# Designing a minibinder for a DUF86 protein

The target is a DUF86-containing protein from *Desulfofervidus auxilii*, possibly a single domain of it.

Target sequence: MILKERIIKERVKELKEVIENLKEISQLSQDEFVSSYKHYWLAERGLQLAAEILFDIGNHILAGYYKISAKDYEDILDKLKEMKVISPNLRNRLLGLGGFRNILVHEYLIIDRNKIYDELKTGLIDFEDFIKETISWLKKVK

Starting binder sequence: MSDDDDDRELFELARLYRELMRLLQRVYESNDDGGDDDDDDEDGGPSSRFLRDAMMALLRRMLEIVRESQ

Here is the predicted structure of the unmutated complex.
Amino acid sequence: MILKERIIKERVKELKEVIENLKEISQLSQDEFVSSYKHYWLAERGLQLAAEILFDIGNHILAGYYKISAKDYEDILDKLKEMKVISPNLRNRLLGLGGFRNILVHEYLIIDRNKIYDELKTGLIDFEDFIKETISWLKKVK
Amino acid sequence: MSDDDDDRELFELARLYRELMRLLQRVYESNDDGGDDDDDDEDGGPSSRFLRDAMMALLRRMLEIVRESQ
């Protein structure tokens, strides 16, 4: 093992900061958001980074504590559920996050702004719940 | 025209951010499992942490520009 609690806590702080910034943008109405390329660009990148940090935390737990290799981003979430790091409910709410992240990174085309807005309004709680369940897990294995 | 400068800066930051994210993905894929060692102290692979730190800084700057443009 080389699970480093400090690394997990540092990444959690980073994820919280990204979520806070995204919440600021989520205060816009849907019409205000979709008409503003500046907010859309910021939200897209914020969501990309939030997902990346989530997967980085997950992979660190799997590799560092459980010595498990995941084959892709969705497999990270499956393995976290299997090892009871995250609940089955949270895994289900995060379904497709890896695919979403890949689209944002590998496609430079503008994604549907309404879909980005939906993630801002409904998906941030899933990131927050991931933080809570990760911290709870960390306390249990100490 | 300071608005034009802000728009240009925002565009360049957004483009650079995307490039850093693509580099981060290549680091993860080439290192495979555990090859991305977030251990700062001894690893010879600080690139994923460096890339994430750079992207955080870019996101903060983009947010500042958007806030200032009101």

The site is helical. It combines the target's aromatic Y37 and W41 and aliphatic V18, L42 and L49 with many charged residues, including R11, E24, K38, R45, E52 and R101. The 70-residue binder meets it with two helices joined by an acidic loop.

Every structure and binding outcome here is computed, and none is measured. Each candidate carries mutations in the binder and is compared with the working design, the best one so far.

## Along the two helices

What is the predicted effect of D33R on binding? Neutral. Neither aspartate nor arginine holds a steady contact with the target from this helix 1 position, so the reversed charge probably has nothing to act on. The starting binder remains the working design.

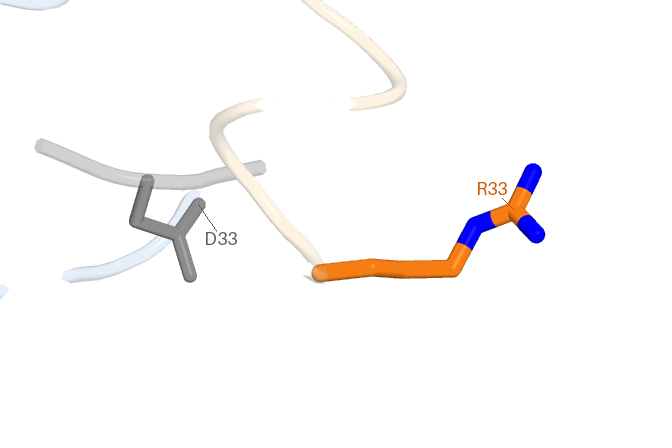
D33R has no target residue near enough to draw; close-ups show the old side chain in gray, the new one in orange and target residues in blue. These views use one predicted model apiece and draw its polar contacts as dashes; some don't hold up in repeat predictions, and the text doesn't count them.

Does the L13Y, Y28R candidate gain or lose predicted affinity? It gains a great deal. In helix 1, L13 has no steady partner, whereas Y13 lies against the target's Y37, K38 and W41 and hydrogen bonds to the K38 backbone. R28 gives up the tyrosine's hydrogen bond to target D56 and rests against R101 and V105, despite sharing R101's charge.

The pose shifts, and binder E9 replaces D7 as the salt-bridge partner of target K38. A ring with a polar tip plausibly suits that aromatic and charged patch, but the credit cannot be divided between the mutations. Both enter the working design.

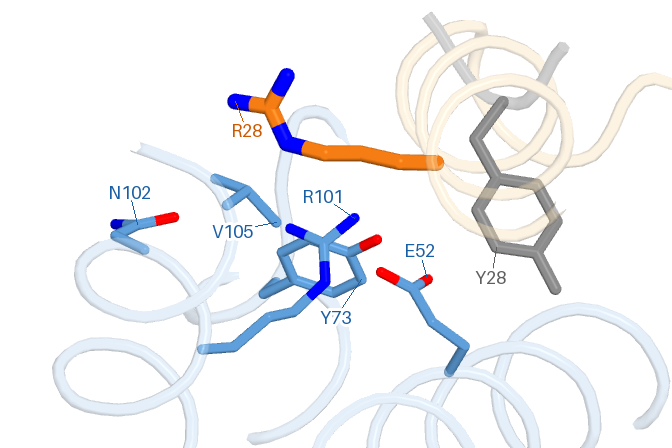
Y28R is shown with target E52, Y73, R101, N102 and V105, the old binder overlaid on the new pose.

Do E9D and L63D undermine what the working design already does well? Yes, severely: the prediction no longer places the binder with confidence. E9 in helix 1 forms the salt bridge to target K38, and L63 in helix 2 sits against target N21 and L42. Shortening the first may weaken the bridge, and putting charge beside L42 is probably costly. Neither mutation is kept.

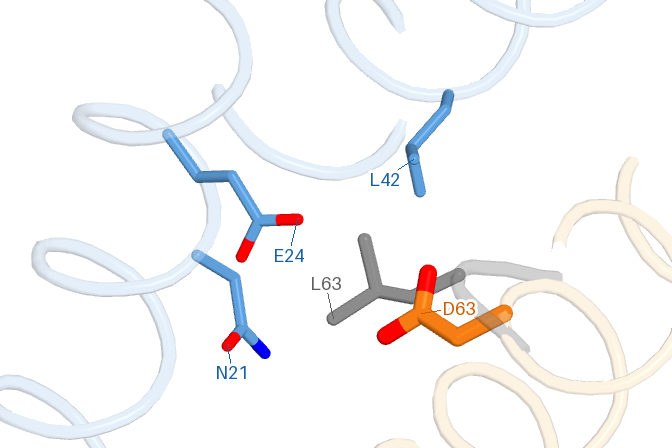
L63D appears with target N21, E24 and L42, the variant overlaid on the earlier pose.

## The loops and nearby helix positions

Is Q70P predicted to be harmful or helpful? Neither, apparently. Proline at the binder's tail loses the glutamine's hydrogen bond to target H39, while binder R52 gains a salt bridge to target D56. The tail's bond seems dispensable, and the working design stays as it is.

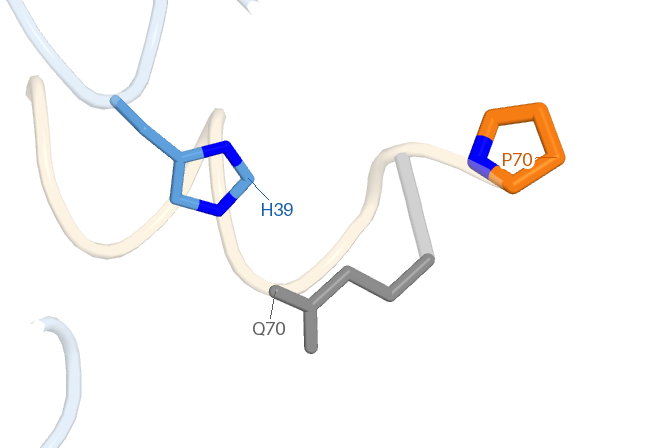
Q70P is shown beside target H39.

What does D38E do to predicted binding? Little. Neither acid engages the target steadily from this loop position. The contact of binder L24 with target E52 and the Q70 bond to target H39 both lapse without apparent cost. The mutation is not adopted.

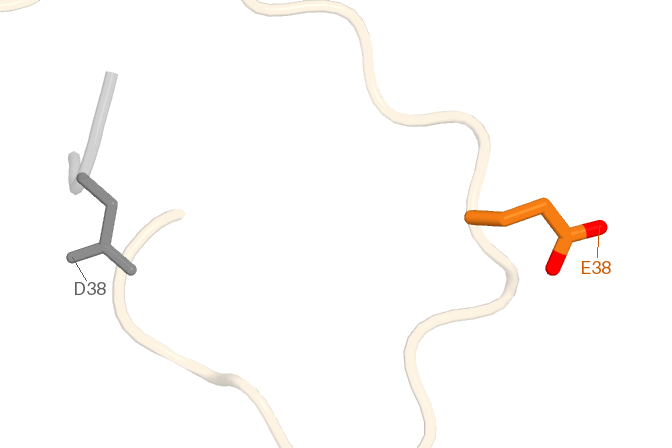
D38E appears with no target residue in drawing range, the old binder overlaid on the new pose.

Does the L24F, R67E candidate gain or lose modelled affinity? It loses heavily. L24 in helix 1 fits against the target's Q48, L49 and E52, while the larger phenylalanine trades E52 for R45. In helix 2, R67E turns a salt bridge with target E24 into a meeting of negative charges. Repulsion and poor fit could both contribute, and the pair is dropped.

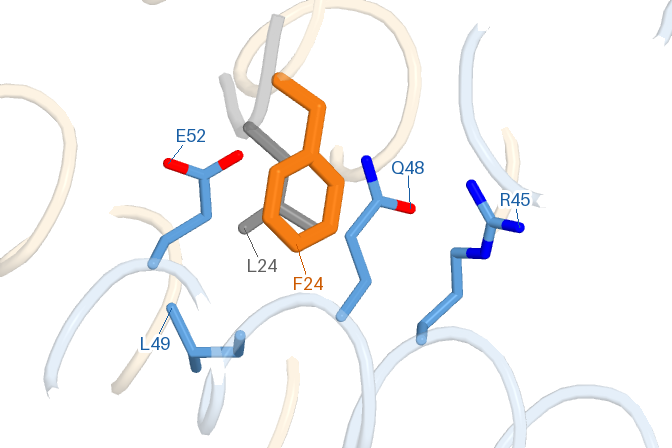
L24F is shown among target R45, Q48, L49 and E52.

Does D40L undermine the working design's predicted binding? No, it keeps pace. The loop aspartate has no steady partner, and leucine reaches the target's N59 and H60, but binder L24 loses touch with target E52. A new contact from a probably flexible loop may be worth little. D40 stays.

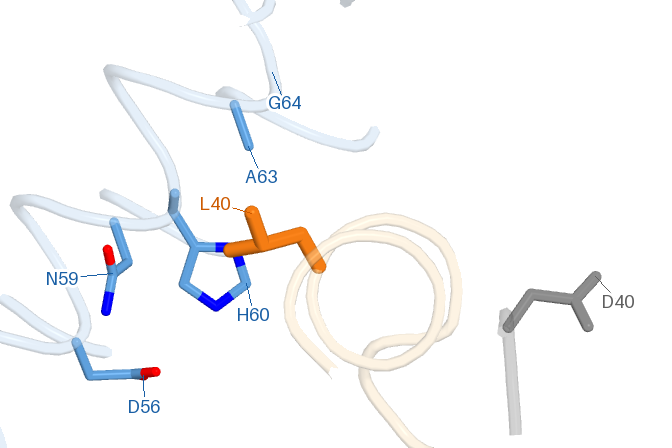
D40L appears with target D56, N59 and H60, the old binder overlaid on the new pose.

## Around the target's W41 and L42

Are Y17F and L20Y together predicted to be harmful or helpful? Harmful, apparently. Y17 in helix 1 lies along the target's W41, E44 and R45 and hydrogen bonds to E44. Phenylalanine, lacking the hydroxyl, keeps only W41 and R45. Y20 retains the leucine's contact with target R45 and adds hydrogen bonds to its backbone and to Q48.

However, the pose shifts, and binder E9 and L24 part from target K38 and L49, respectively. The new bonds may not repay that rearrangement. Neither mutation is retained.

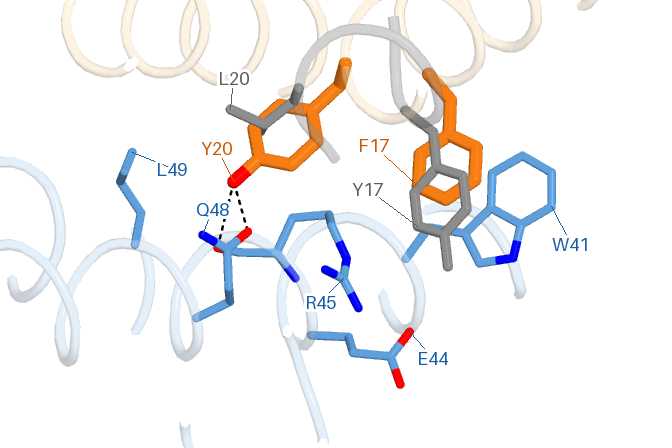
Y17F and L20Y are shown with target W41, E44, R45, Q48 and L49.

What is the predicted effect of L59F? Positive. Leucine in the middle of helix 2 touches the target's V18, L42, G46 and L49, and phenylalanine keeps them all while reaching N21. Glycine has no side chain, so G46 plausibly leaves a hollow in this nonpolar patch that a ring fills better. Binder R67 also gains a hydrogen bond to target N21. L59F joins the working design.

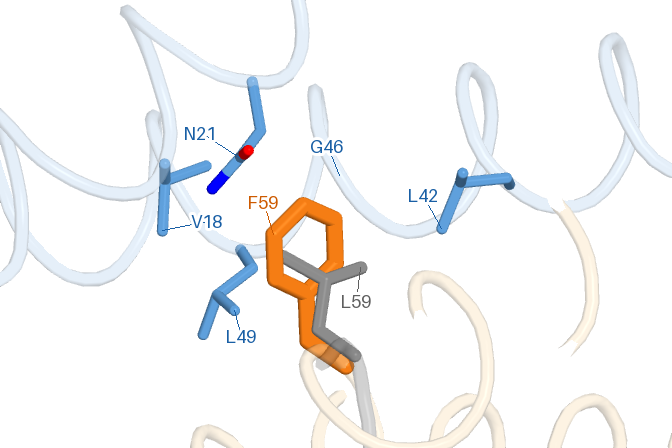
L59F is shown among target V18, N21, L42, G46 and L49.

Does the L10D candidate gain or lose predicted affinity? Neither; it is about unchanged. In helix 1, nonpolar contact with target Y37 gives way to a hydrogen bond with Y37 and a salt bridge with K38. This spot seems to accept either chemistry, perhaps because the polar bonds only repay the cost of shedding water. L10 stays.

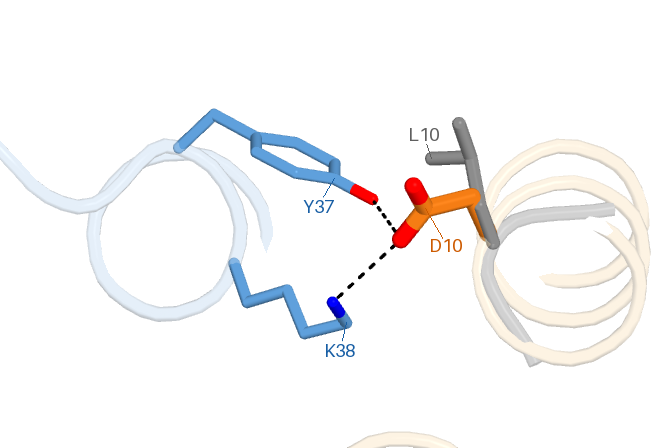
L10D appears with target Y37 and K38.

## Beside the target's R11

Does R52L undermine the working design's modelled binding? No, it holds level. R52 in helix 2 presses against target R11, which shares its charge. Leucine removes that pairing and touches both R11 and target D56, but binder R49 now sits near the target's R6 and R11. The repulsion may simply have moved. The mutation is not taken up.

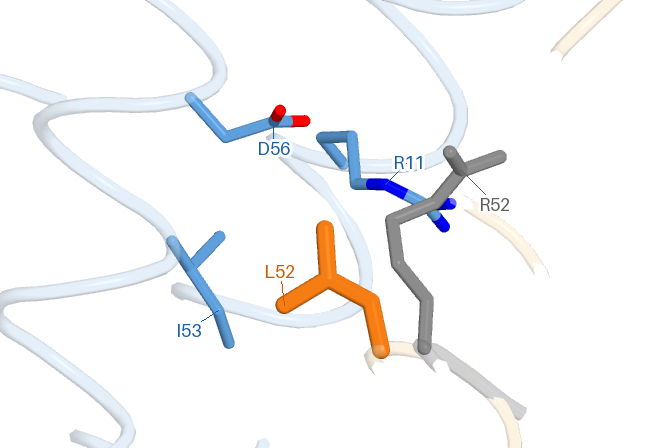
R52L is shown with target R11, I53 and D56.

Is R49Q expected to be harmful or helpful? Neither, apparently. Arginine at this helix 2 position has no steady partner, whereas glutamine hydrogen bonds to target R11. Such a bond probably competes with water and adds little, and the working design is unchanged.

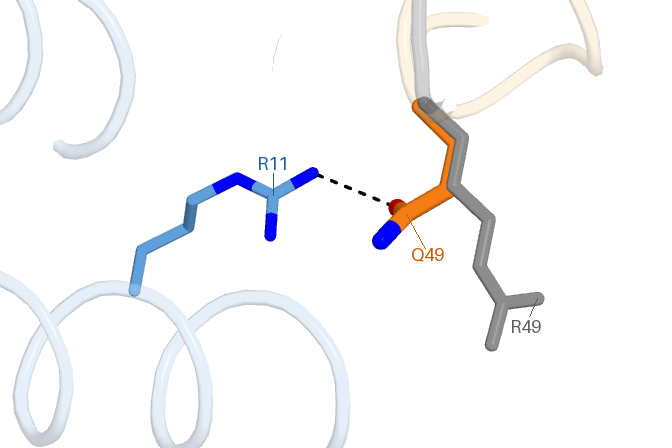
R49Q appears beside target R11.

## Helix 1 and its neighbors

What is the predicted effect of E9R with Y17F? Negative. R9 replaces the salt bridge to target K38 with a like-charge encounter, and F17 again loses the tyrosine's hold on target E44. Either loss could explain the decline, and both mutations are discarded.

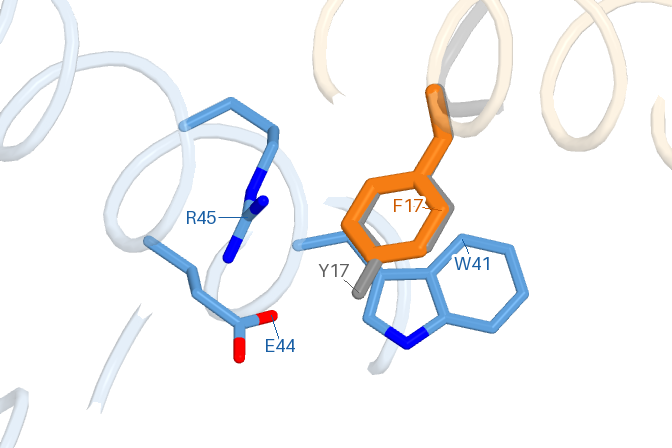
Y17F is shown with target W41, E44 and R45.

Does the Y17N, L20F candidate gain or lose computed affinity? Neither; it stays about even. N17 loses target E44 but still touches W41 and hydrogen bonds to R45. F20 keeps the leucine's contact with target R45 and adds L49. In this combination, then, neither the ring at position 17 nor its bond to E44 appears essential, though F20 may be compensating. The working design keeps Y17 and L20.

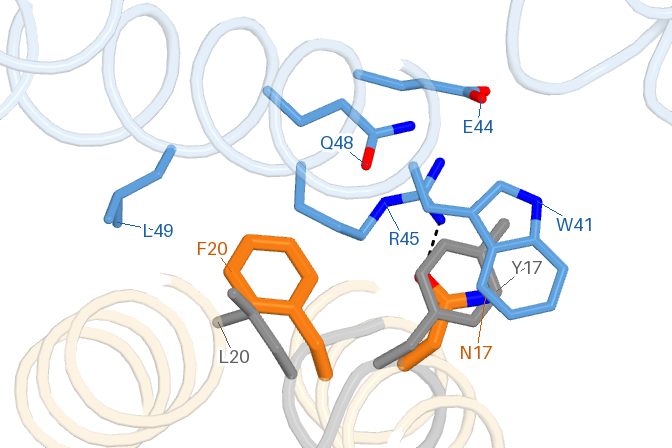
Y17N and L20F appear with target W41, E44, R45, Q48 and L49.

Does N31R undermine the working design's predicted hold on the target? No, it keeps pace. Late in helix 1, asparagine touches and hydrogen bonds to target Y73. Arginine still touches Y73 but exchanges the bond for a salt bridge to target E52, seemingly an even trade. N31 stays.

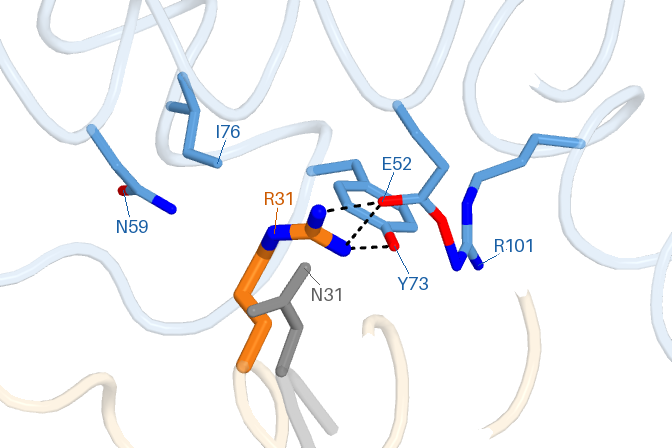
N31R is shown with target E52, Y73 and R101.

Are R52K and R60M predicted to be harmful or helpful? Neither, apparently. In helix 2, K52 stays against target R11 and adds a salt bridge to D56. M60 still touches target E17 but cannot form the arginine's salt bridge with it. The effects may cancel, or both may be small. Neither mutation is carried forward.

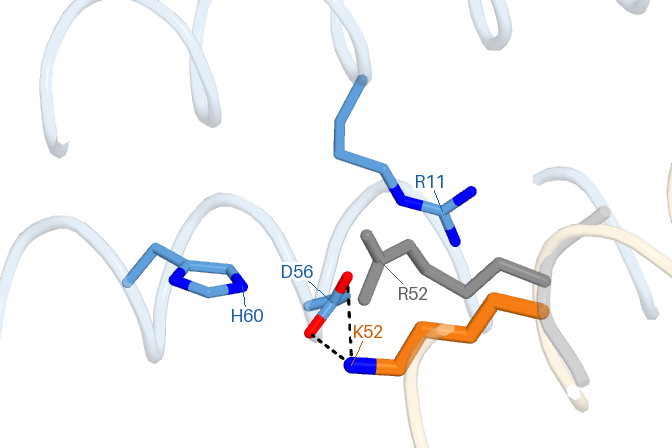
R52K appears with target R11, D56 and H60.

What is the modelled effect of L24Y? Negative. Tyrosine touches and hydrogen bonds to target E52 but gives up the leucine's contacts with Q48 and L49. The pose shifts, separating binder Y13 from target Y37 and binder E9 from target K38. This single mutation suggests that a bulky ring fits poorly here, even with a new bond. L24 is kept.

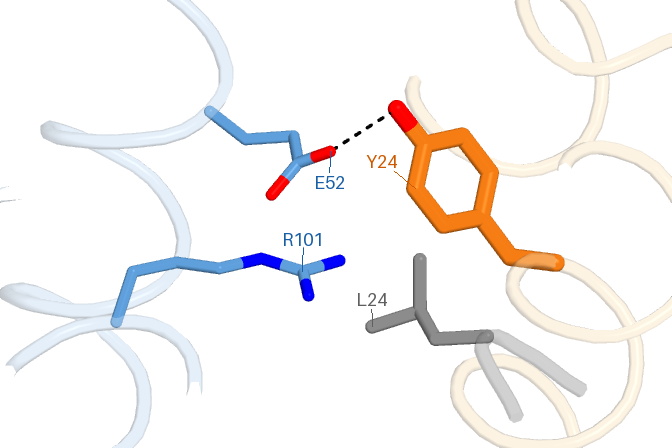
L24Y is shown with target E52 and R101, the old binder overlaid on the new pose.

Does the E9I, L24F candidate gain or lose predicted affinity? It loses affinity. I9 only grazes target K38, with no charge to pair with it. F24 keeps the leucine's partners and adds target R45, while binder R28 comes away from target R101. The result fits a preference for leucine at position 24, but the missing salt bridge could also account for it. The pair is dropped.

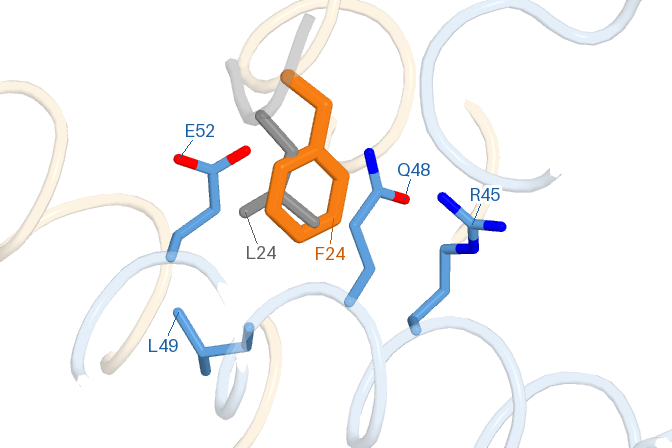
L24F appears among target R45, Q48, L49 and E52.

Do Y13N and D41M undermine the working design's predicted binding? Yes, greatly. N13 holds none of the tyrosine's contacts with target Y37, K38 and W41. In the loop, a glancing contact with target H60 becomes an equally faint one with M1. The pose shifts, and binder D7 again replaces E9 at target K38. Losing the tyrosine is the likelier cause, although it is not tested alone. Neither mutation is kept.

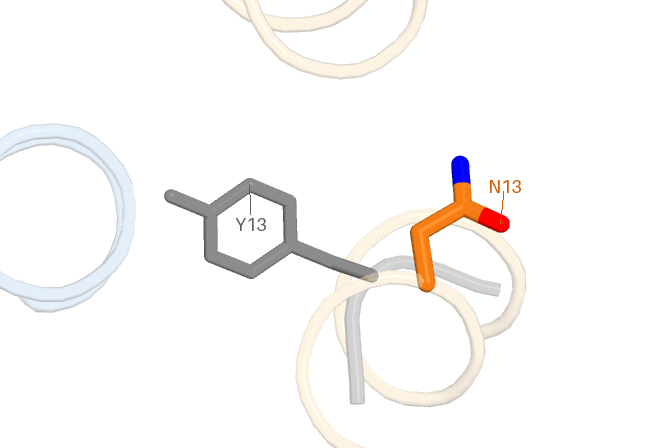
Y13N appears with no target residue close enough to draw, the old binder overlaid on the new pose.

## The whole interface

The best design carries L13Y, Y28R and L59F. Its interface is confidently modelled, and it is predicted to bind far better than the starting binder.

Final binder sequence: MSDDDDDRELFEYARLYRELMRLLQRVRESNDDGGDDDDDDEDGGPSSRFLRDAMMALFRRMLEIVRESQ

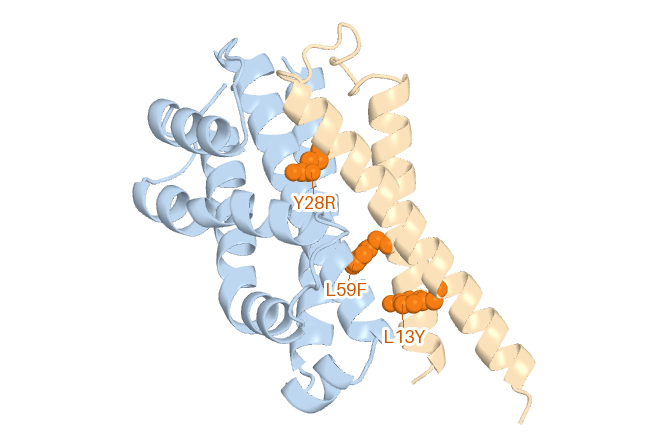
The final complex shows the target in pale blue and the binder in pale orange, with side chains that differ from the start as orange spheres.

On helix 2, the predictions favor phenylalanine at position 59 over the target's V18, L42, G46 and L49, the only gain traced to a single mutation. On helix 1, they favor tyrosine at 13 against target Y37, K38 and W41, and a compact leucine at 24 against target Q48, L49 and E52. R28 accompanies Y13, but its own value is unresolved.

Weaker evidence, from paired mutations, favors glutamate at 9 for target K38, arginine at 67 for target E24 and leucine at 63 for target L42. At position 17, beside target W41 and R45, a side chain able to hydrogen bond appears preferable to phenylalanine.

The predictions discourage rings at 24, a small side chain at 13, acid at 63 or 67, and positive charge at 9. Single mutations in the loops or at peripheral positions such as 10, 31, 49 and 52 change little, even when they add polar bonds. What this target seems to want most is well-fitted side chains on its aromatic and nonpolar patches, with complementary charges alongside.